# Changing a nanobody against a ribonuclease P protein

Target, the ribonuclease P protein component from Candidatus Staskawiczbacteria, or possibly one domain of it: MLPKINRLTKKKDFDAVFKRGETIKNDFLVCKSMGNHLPEGRFGFIVSKKVSSKATQRNKIKRRLRDAAFYELKNLKKPADVVIIALPQINKKEFLEIQAAIAKFFKKI

Starting binder, a nanobody of 117 residues: EVQLVESGGGLVQTGGSLRLSCTASGSISSFFVMGWYRQVPGTQYELVAGITNSGSTYYEDSVKGRFTISRDNAKNTLYLQMNSLKPEDTGMYYCAGYKRGRPLGSWGQGTQVTVSS

A model of the two together, with the target as the first chain:
Amino acid sequence: MLPKINRLTKKKDFDAVFKRGETIKNDFLVCKSMGNHLPEGRFGFIVSKKVSSKATQRNKIKRRLRDAAFYELKNLKKPADVVIIALPQINKKEFLEIQAAIAKFFKKI
Amino acid sequence: EVQLVESGGGLVQTGGSLRLSCTASGSISSFFVMGWYRQVPGTQYELVAGITNSGSTYYEDSVKGRFTISRDNAKNTLYLQMNSLKPEDTGMYYCAGYKRGRPLGSWGQGTQVTVSS
């Protein structure tokens, strides 16, 4: 589970990232990010019903995204608010493919 | 806490081979993911190869077909066989292990690989 300091939770902060953030994507993830004035990165993860109708599967995907983001924090050199959005193709991806994609996204932030 | 120690780095000519080893002070079976990262000092880390506890593997495109990751749980050792080495493969190579749901990984101190042209 993410420490509270690393969680993006407030609606206004999500909205700011969607309105003003930069977007990087591939066939199974969309990454939106915006610099913040905090000492740490903050992360939100979105897995909609278009990815899976089963809540248990959506929660599993969120945990995989969270773990992958945390394993790759060293590649996020500047604090940012980051929202990672799963696309349906993520159901066909292995964990390490997800981790590698997030690593590449973090290097571009 | 499990400590990881890398070995097997060195200076090698283009086209040569090296085998990196990563020996753990305890059981590596508790890691969900282990992998090899490389870094040129002052740059970001590149995930070169990874392996899950179920045996699924990942390779960065630039090393596919040349590098092979493997793990031996009985010896608590992770390996990286590196063949057909290129100058671009030069860097400090780190072994890392991650447990599910934990934000911090276990990392070694690194072993230097230098590929001369």
């Amino acid at each position: 589970m993410l420490p509270k300091i690393n969680r993006l939770t407030k609606k206004k902060d999500f909205d700011a990232v969607f309105k003003r953030g930069e977007t990087i994507k591939n066939d199974f993830l969309v990454c939106k990010s915006m610099g913040n004035h905090l000492p740490e990165g903050r992360f939100g993860f979105i897995v909609s019903k278009k990815v899976s109708s089963k809540a248990t599967q959506r929660n599993k995907i969120k945990r995989r995204l969270r773990d992958a983001a945390f394993y790759e924090l060293k590649n996020l050199k500047k604090p940012a608010d980051v929202v990672i959005i799963a696309l349906p193709q993520i159901n066909k991806k292995e964990f390490l493919e997800i981790q590698a994609a997030i690593a590449k996204f973090f290097k571009k932030i | 806490e499990v400590q990881l120690v890398e070995s097997g780095g060195g200076l090698v000519q283009t086209g040569g081979s090296l085998r990196l080893s990563c020996t753990a002070s305890g059981s590596i079976s508790s890691f969900f993911v282990m992998g090899w990262y490389r870094q040129v000092p002052g740059t970001q880390y590149e995930l070169v190869a990874g392996i899950t506890n179920s045996g699924s593997t990942y390779y960065e495109d630039s090393v596919k077909g040349r590098f092979t990751i493997s793990r031996d749980n009985a010896k608590n050792t992770l390996y990286l066989q590196m063949n057909s080495l290129k100058p671009e493969d030069t860097g400090m190579y780190y072994c890392a292990g991650y447990k599910r749901g934990r934000p911090l990984g276990s990392w070694g101190q690194g072993t230097q690989v230098t590929v001369s042209s």

The site was mostly helical. Target residues D67, F70, Y71 and E72 faced the binder's CDR3 loop and framework, while F95, L96 and A100 offered a nonpolar patch to CDR1, CDR2 and framework L47. The framework also reached the target's K74, N75, K77, Q99, K104 and K107. Numbering runs sequentially along each chain and follows no antibody scheme.

All structures and binding effects here were computed, with none measured. Each variant was compared with the baseline, the best design up to that point.

## G to K at position 50

Changing G to K at position 50 was predicted to be very harmful. This CDR2 glycine had only grazed the target's L96, and the variant had no reliable binding pose. A long, charged side chain probably found too little room beside that leucine.

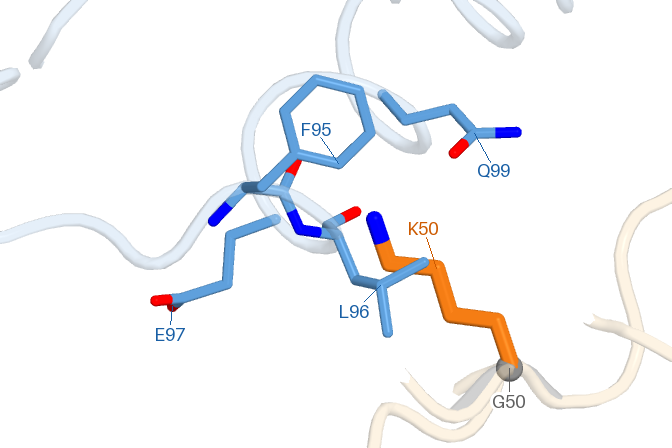
G to K at position 50 is overlaid on the baseline pose near target F95, L96, E97 and Q99, with the old side chain gray, the new orange and the target blue. Only one of the repeated predictions is pictured each time, with dashes for its possible hydrogen bonds; a bond that most other predictions lack is treated as absent in the text.

## K to R at position 99

K to R at position 99, in CDR3, was predicted to be harmful. Both residues hydrogen-bonded to the target's Y71 through their backbone, and both are positively charged. The contacts did not explain the loss.

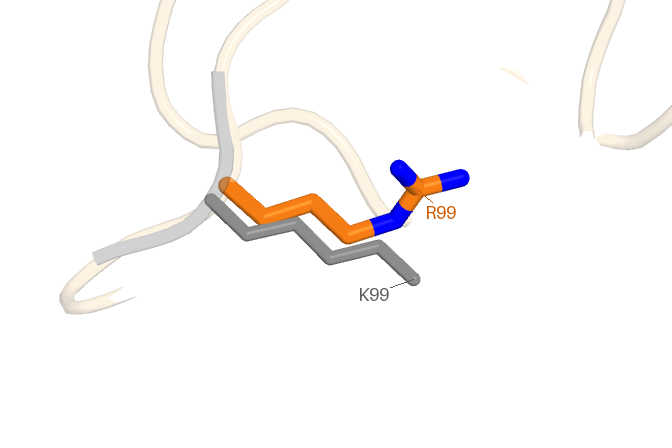
K to R at position 99 is shown, with no target residue near enough to draw.

## Y to H at position 98

The prediction for Y to H at position 98 was harmless, with no real gain or loss. Histidine still packed against the target's Y71 but lacked tyrosine's hydrogen bond to that residue's backbone. Binder L47 also lost contact with target A100, and binder E60 its salt bridge to target K104. Ring packing may have mattered more than the hydrogen bond. The baseline kept its tyrosine.

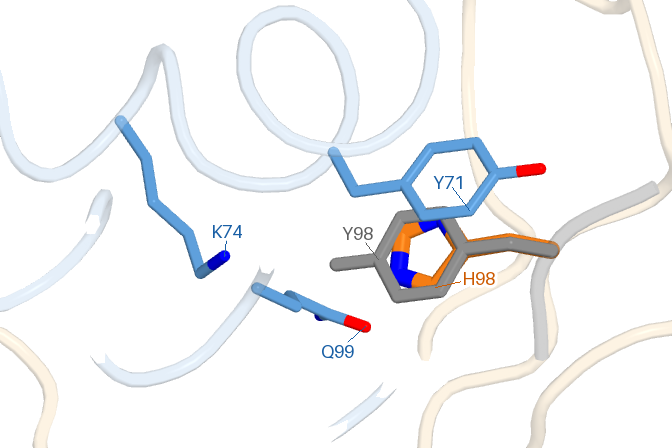
Y to H at position 98 appears with target Y71, K74 and Q99.

## V to Y at position 33 and Y to L at position 58

Together, V to Y at position 33 and Y to L at position 58 were predicted to be very harmful. Binder V33 had nestled against target Y71, F95 and L96, and binder Y58 had covered L96 and A100. No convincing pose emerged. Crowding at 33 or reduced coverage at 58 could have been responsible.

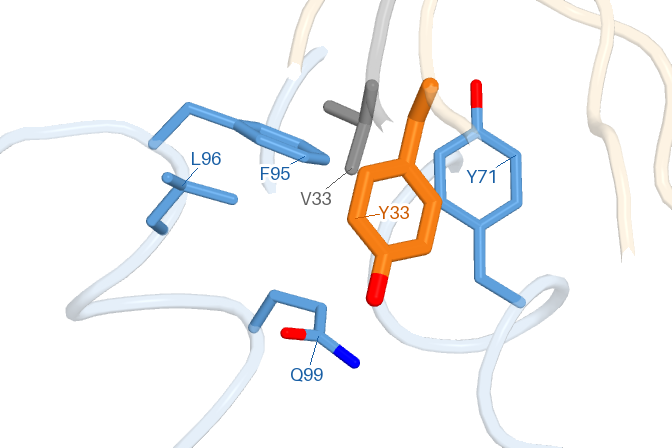
V to Y at position 33 is shown beside target Y71, F95, L96 and Q99.

## F to V at position 32 and Y to D at position 98

Pairing F to V at position 32 with Y to D at position 98 was predicted to be severely harmful. Both original rings had rested on the target's Y71, with binder F32 also touching F95. The variant could not be placed with confidence, perhaps because it gave up aromatic packing and brought a charge to a largely nonpolar surface.

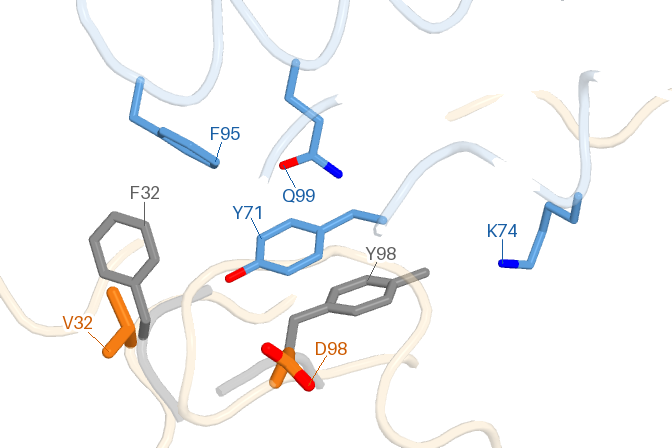
F to V at position 32 and Y to D at position 98 are superimposed on the baseline pose near target Y71, K74, F95 and Q99.

## S to W at position 56

S to W at position 56 was predicted to be helpful. The small CDR2 serine had scarcely reached target E94 and L96, whereas tryptophan packed against E94, L96 and E97. Its broad ring could cover both the leucine and the carbon portions of the glutamates, which apparently outweighed binder F32 and V33 losing their packing on target Y71. This variant became the baseline.

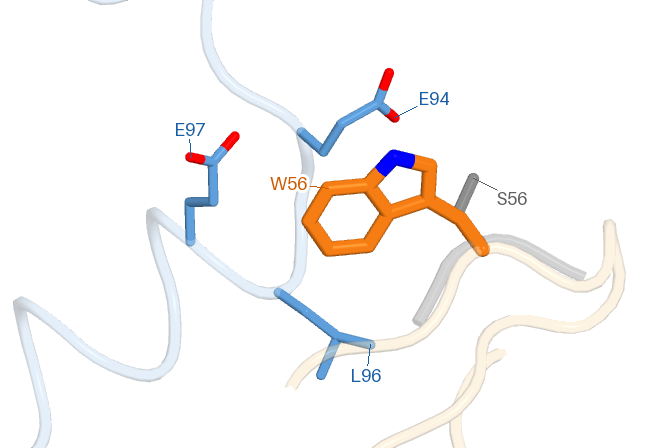
S to W at position 56 is drawn with target E94, L96 and E97.

## R to N at position 100

With R to N at position 100, the predicted effect was strongly harmful. The CDR3 arginine had only brushed target D67 and Y71, yet the variant had no dependable pose. Such light contact explained little, though arginine may have attracted the acidic D67 or supported the loop's shape.

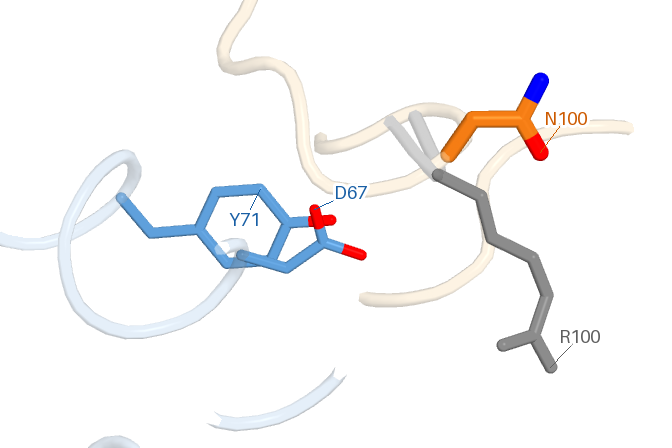
R to N at position 100 is laid over the baseline pose beside target D67 and Y71.

## G to L at position 101 and P to A at position 103

G to L at position 101, combined with P to A at position 103, was predicted to be harmful. The glycine's backbone had hydrogen-bonded to target M1 and D67, but leucine merely skimmed D67. Alanine kept proline's contact with target F70 and lost that with P3. Glycine permits backbone angles that leucine disfavors, so the loop may have shifted, although neither change was tested alone.

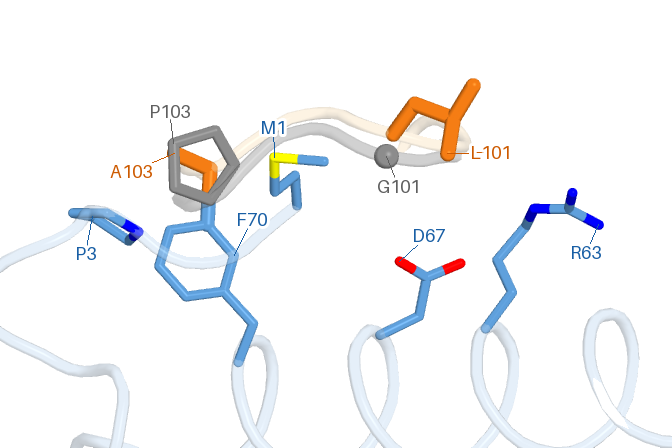
G to L at position 101 and P to A at position 103 appear among target M1, P3, R63, D67 and F70.

## R to T at position 100 and P to L at position 103

The variant with R to T at position 100 and P to L at position 103 was predicted to be very harmful. It replaced the arginine near target D67 and the proline against target P3 and F70. With no trustworthy pose, this variant alone could not show which change mattered.

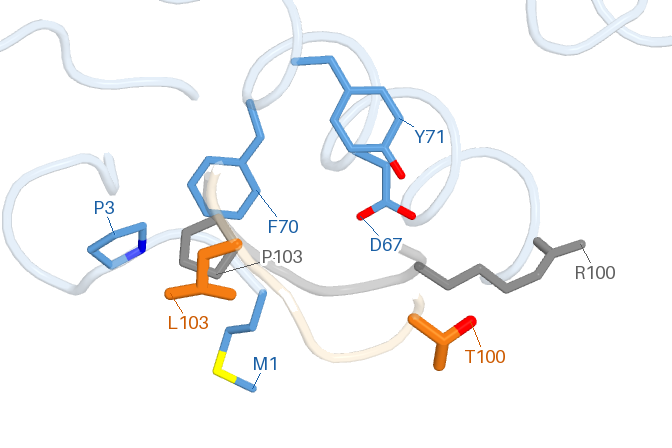
R to T at position 100 and P to L at position 103 are overlaid on the baseline pose near target M1, P3, D67, F70 and Y71.

## Y to F at position 98 and R to W at position 100

Making Y to F at position 98 alongside R to W at position 100 was predicted to be highly harmful. In this baseline, binder Y98 packed on target Y71 and hydrogen-bonded to its backbone and to K74. Phenylalanine removed the hydroxyl, while tryptophan removed the positive charge near target D67, and the pose became uncertain. The earlier asparagine result cast suspicion on position 100 without proving it responsible.

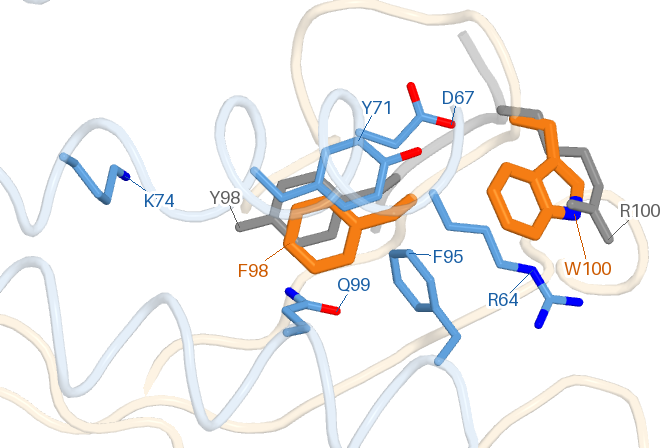
Y to F at position 98 and R to W at position 100 are shown with target R64, D67, Y71, K74, F95 and Q99.

## P to L at position 103

On its own, P to L at position 103 was predicted to be very harmful. Proline had fitted against target P3 and F70, but leucine yielded no credible pose, perhaps because its particular shape suited the loop or that surface poorly. This change could therefore have accounted for the earlier result with threonine at 100.

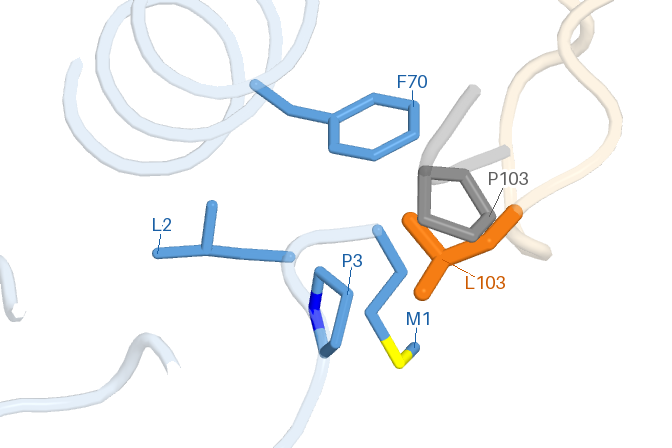
P to L at position 103 is drawn beside target M1, L2, P3 and F70.

## G to F at position 50 and K to Q at position 99

A large harmful effect was predicted for G to F at position 50 with K to Q at position 99. The variant had no well-defined pose. Binder K99 had bonded to target Y71 through its backbone, which glutamine shares, so a bulky ring beside target L96 was the likelier cause, though this was not isolated.

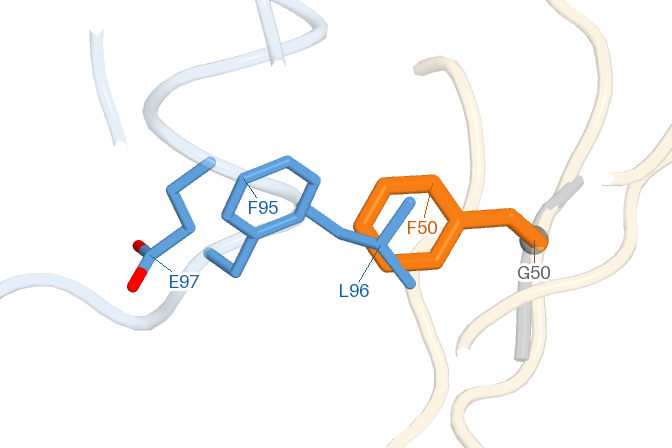
G to F at position 50 is superimposed on the baseline pose near target F95, L96 and E97.

## Y to F at position 98 and P to I at position 103

Y to F at position 98 together with P to I at position 103 was predicted to be helpful. Phenylalanine kept the packing on target Y71 without tyrosine's hydrogen bonds, and isoleucine packed on target P3 and F70. Binder V33 regained contact with Y71, while binder G101 lost its bond to target M1.

Isoleucine branches closer to the backbone than leucine and may have fitted better, but the gain could not be assigned to either change. Both entered the baseline.

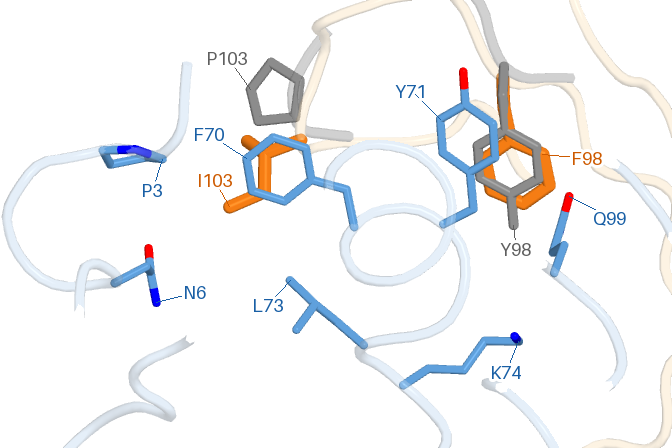
Y to F at position 98 and P to I at position 103 appear with target P3, N6, F70, Y71, L73, K74 and Q99.

## L to G at position 104

The prediction for L to G at position 104 was helpful. This CDR3 leucine had made no lasting contact with the target, whereas glycine formed a backbone-to-backbone hydrogen bond with target F70. Removing the side chain plausibly let the main chain turn or approach more closely. The glycine was carried forward.

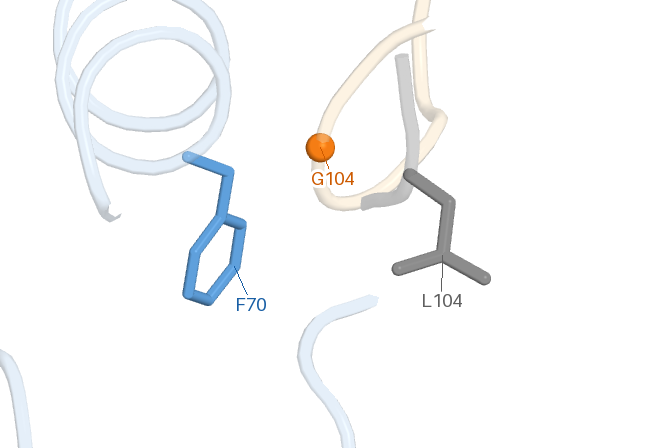
L to G at position 104 is shown next to target F70.

## K to L at position 99

K to L at position 99 was predicted to be harmless, leaving the design about level. The backbone hydrogen bond to target Y71 persisted, suggesting that a positive charge was unnecessary here. Why arginine had fared worse remained unclear. The baseline retained lysine.

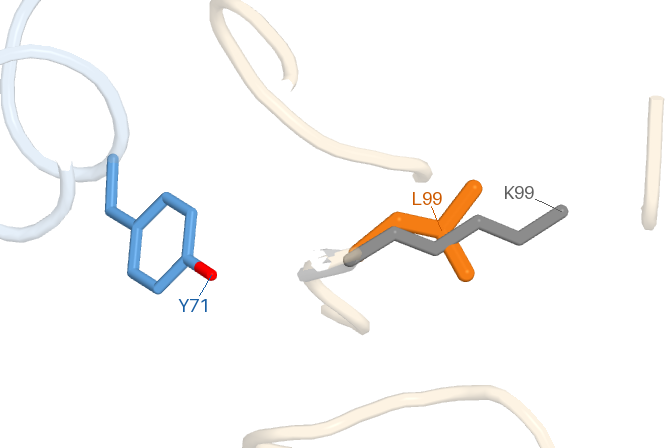
K to L at position 99 is drawn with target Y71.

## V to H at position 33

Changing V to H at position 33, in CDR1, was predicted to be very harmful. Histidine kept valine's packing on target Y71, F95 and L96 and added a hydrogen bond to target Q99. However, binder R100 and G101 lost their backbone bonds to target Y71 and D67, respectively. The larger, polar ring may have displaced CDR3, so a local gain came at a cost elsewhere.

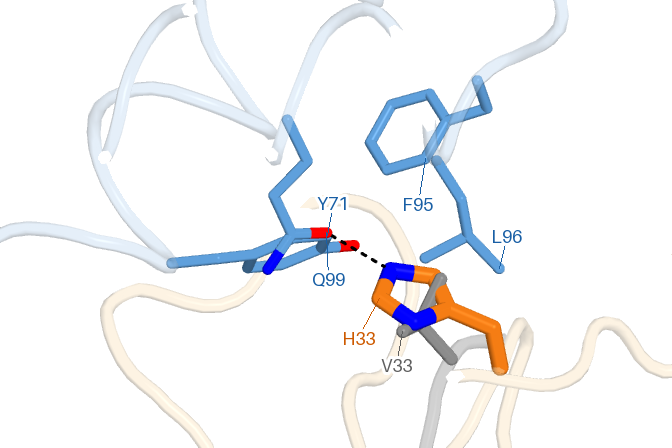
V to H at position 33 appears among target Y71, F95, L96 and Q99.

## F to E at position 98

F to E at position 98 was predicted to be severely harmful. Phenylalanine had lain against target Y71, and glutamate left no reliable pose. As with the earlier variant containing aspartate, an acid seemed a poor substitute for a ring, probably because it packs less well and is costly to shield from water.

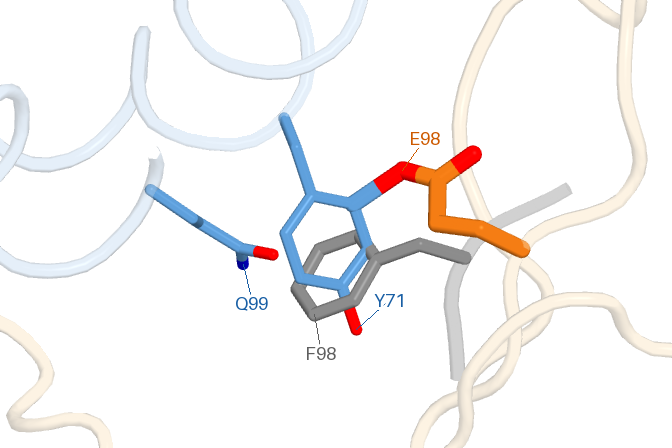
F to E at position 98 is shown beside target Y71 and Q99.

## G to W at position 50

For G to W at position 50, the prediction was strongly harmful. Glycine had lightly touched target L96, and the tryptophan variant could not be confidently placed. Charged and aromatic replacements had fared alike here, pointing to a shortage of space.

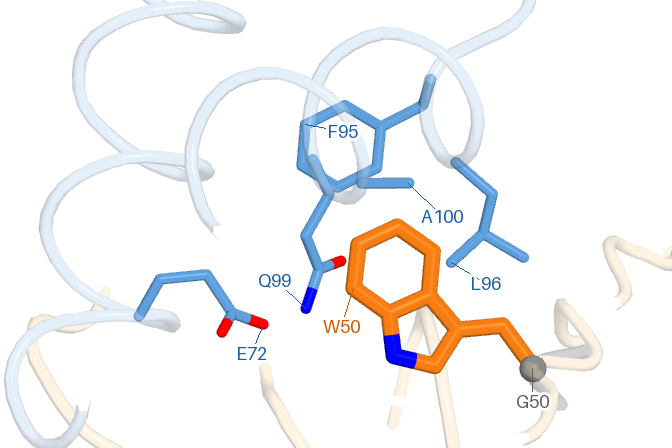
G to W at position 50 is laid over the baseline pose near target E72, F95, L96, Q99 and A100.

## The resulting design

Best design overall: EVQLVESGGGLVQTGGSLRLSCTASGSISSFFVMGWYRQVPGTQYELVAGITNSGWTYYEDSVKGRFTISRDNAKNTLYLQMNSLKPEDTGMYYCAGFKRGRIGGSWGQGTQVTVSS

It carried S to W at position 56, Y to F at position 98, P to I at position 103 and L to G at position 104. Its predicted binding was far better than the starting design's, and its interface was modelled with confidence.

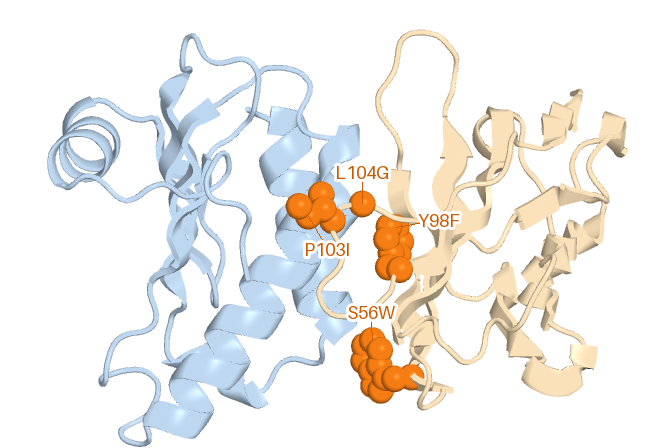
The whole final complex is shown with the target pale blue, the binder pale orange and the side chains that differ from the start as orange spheres.

## What this target wants from a binder

The predictions favored close packing around target Y71, F95 and L96. On the binder, that meant F32, a compact V33, an uncharged ring at 98, and T52 and Y58 against L96. Tryptophan at 56 extended the coverage to target E94 and E97.

In CDR3, they favored backbone hydrogen bonds from binder positions 99 and 100 to target Y71, from G101 to D67, and from G104 to F70. Lysine or leucine served at 99, and arginine was best kept at 100. Isoleucine at 103 suited target P3 and F70, at least alongside binder F98.

The framework contributed too, although these positions were never varied. Binder Y37 hydrogen-bonded to target E72 and Q99, Q44 and Y45 to N75, and E60 formed a salt bridge with target K104. Binder L47 packed on target A100, and binder Y45 and W107 on target K74.

The predictions argued against large side chains at binder position 50, rings at 33, acids at 98, arginine at 99 and leucine at 103. They favored added bulk at position 56, and glycine at 50 and 104, where the binder seemed to need a close approach.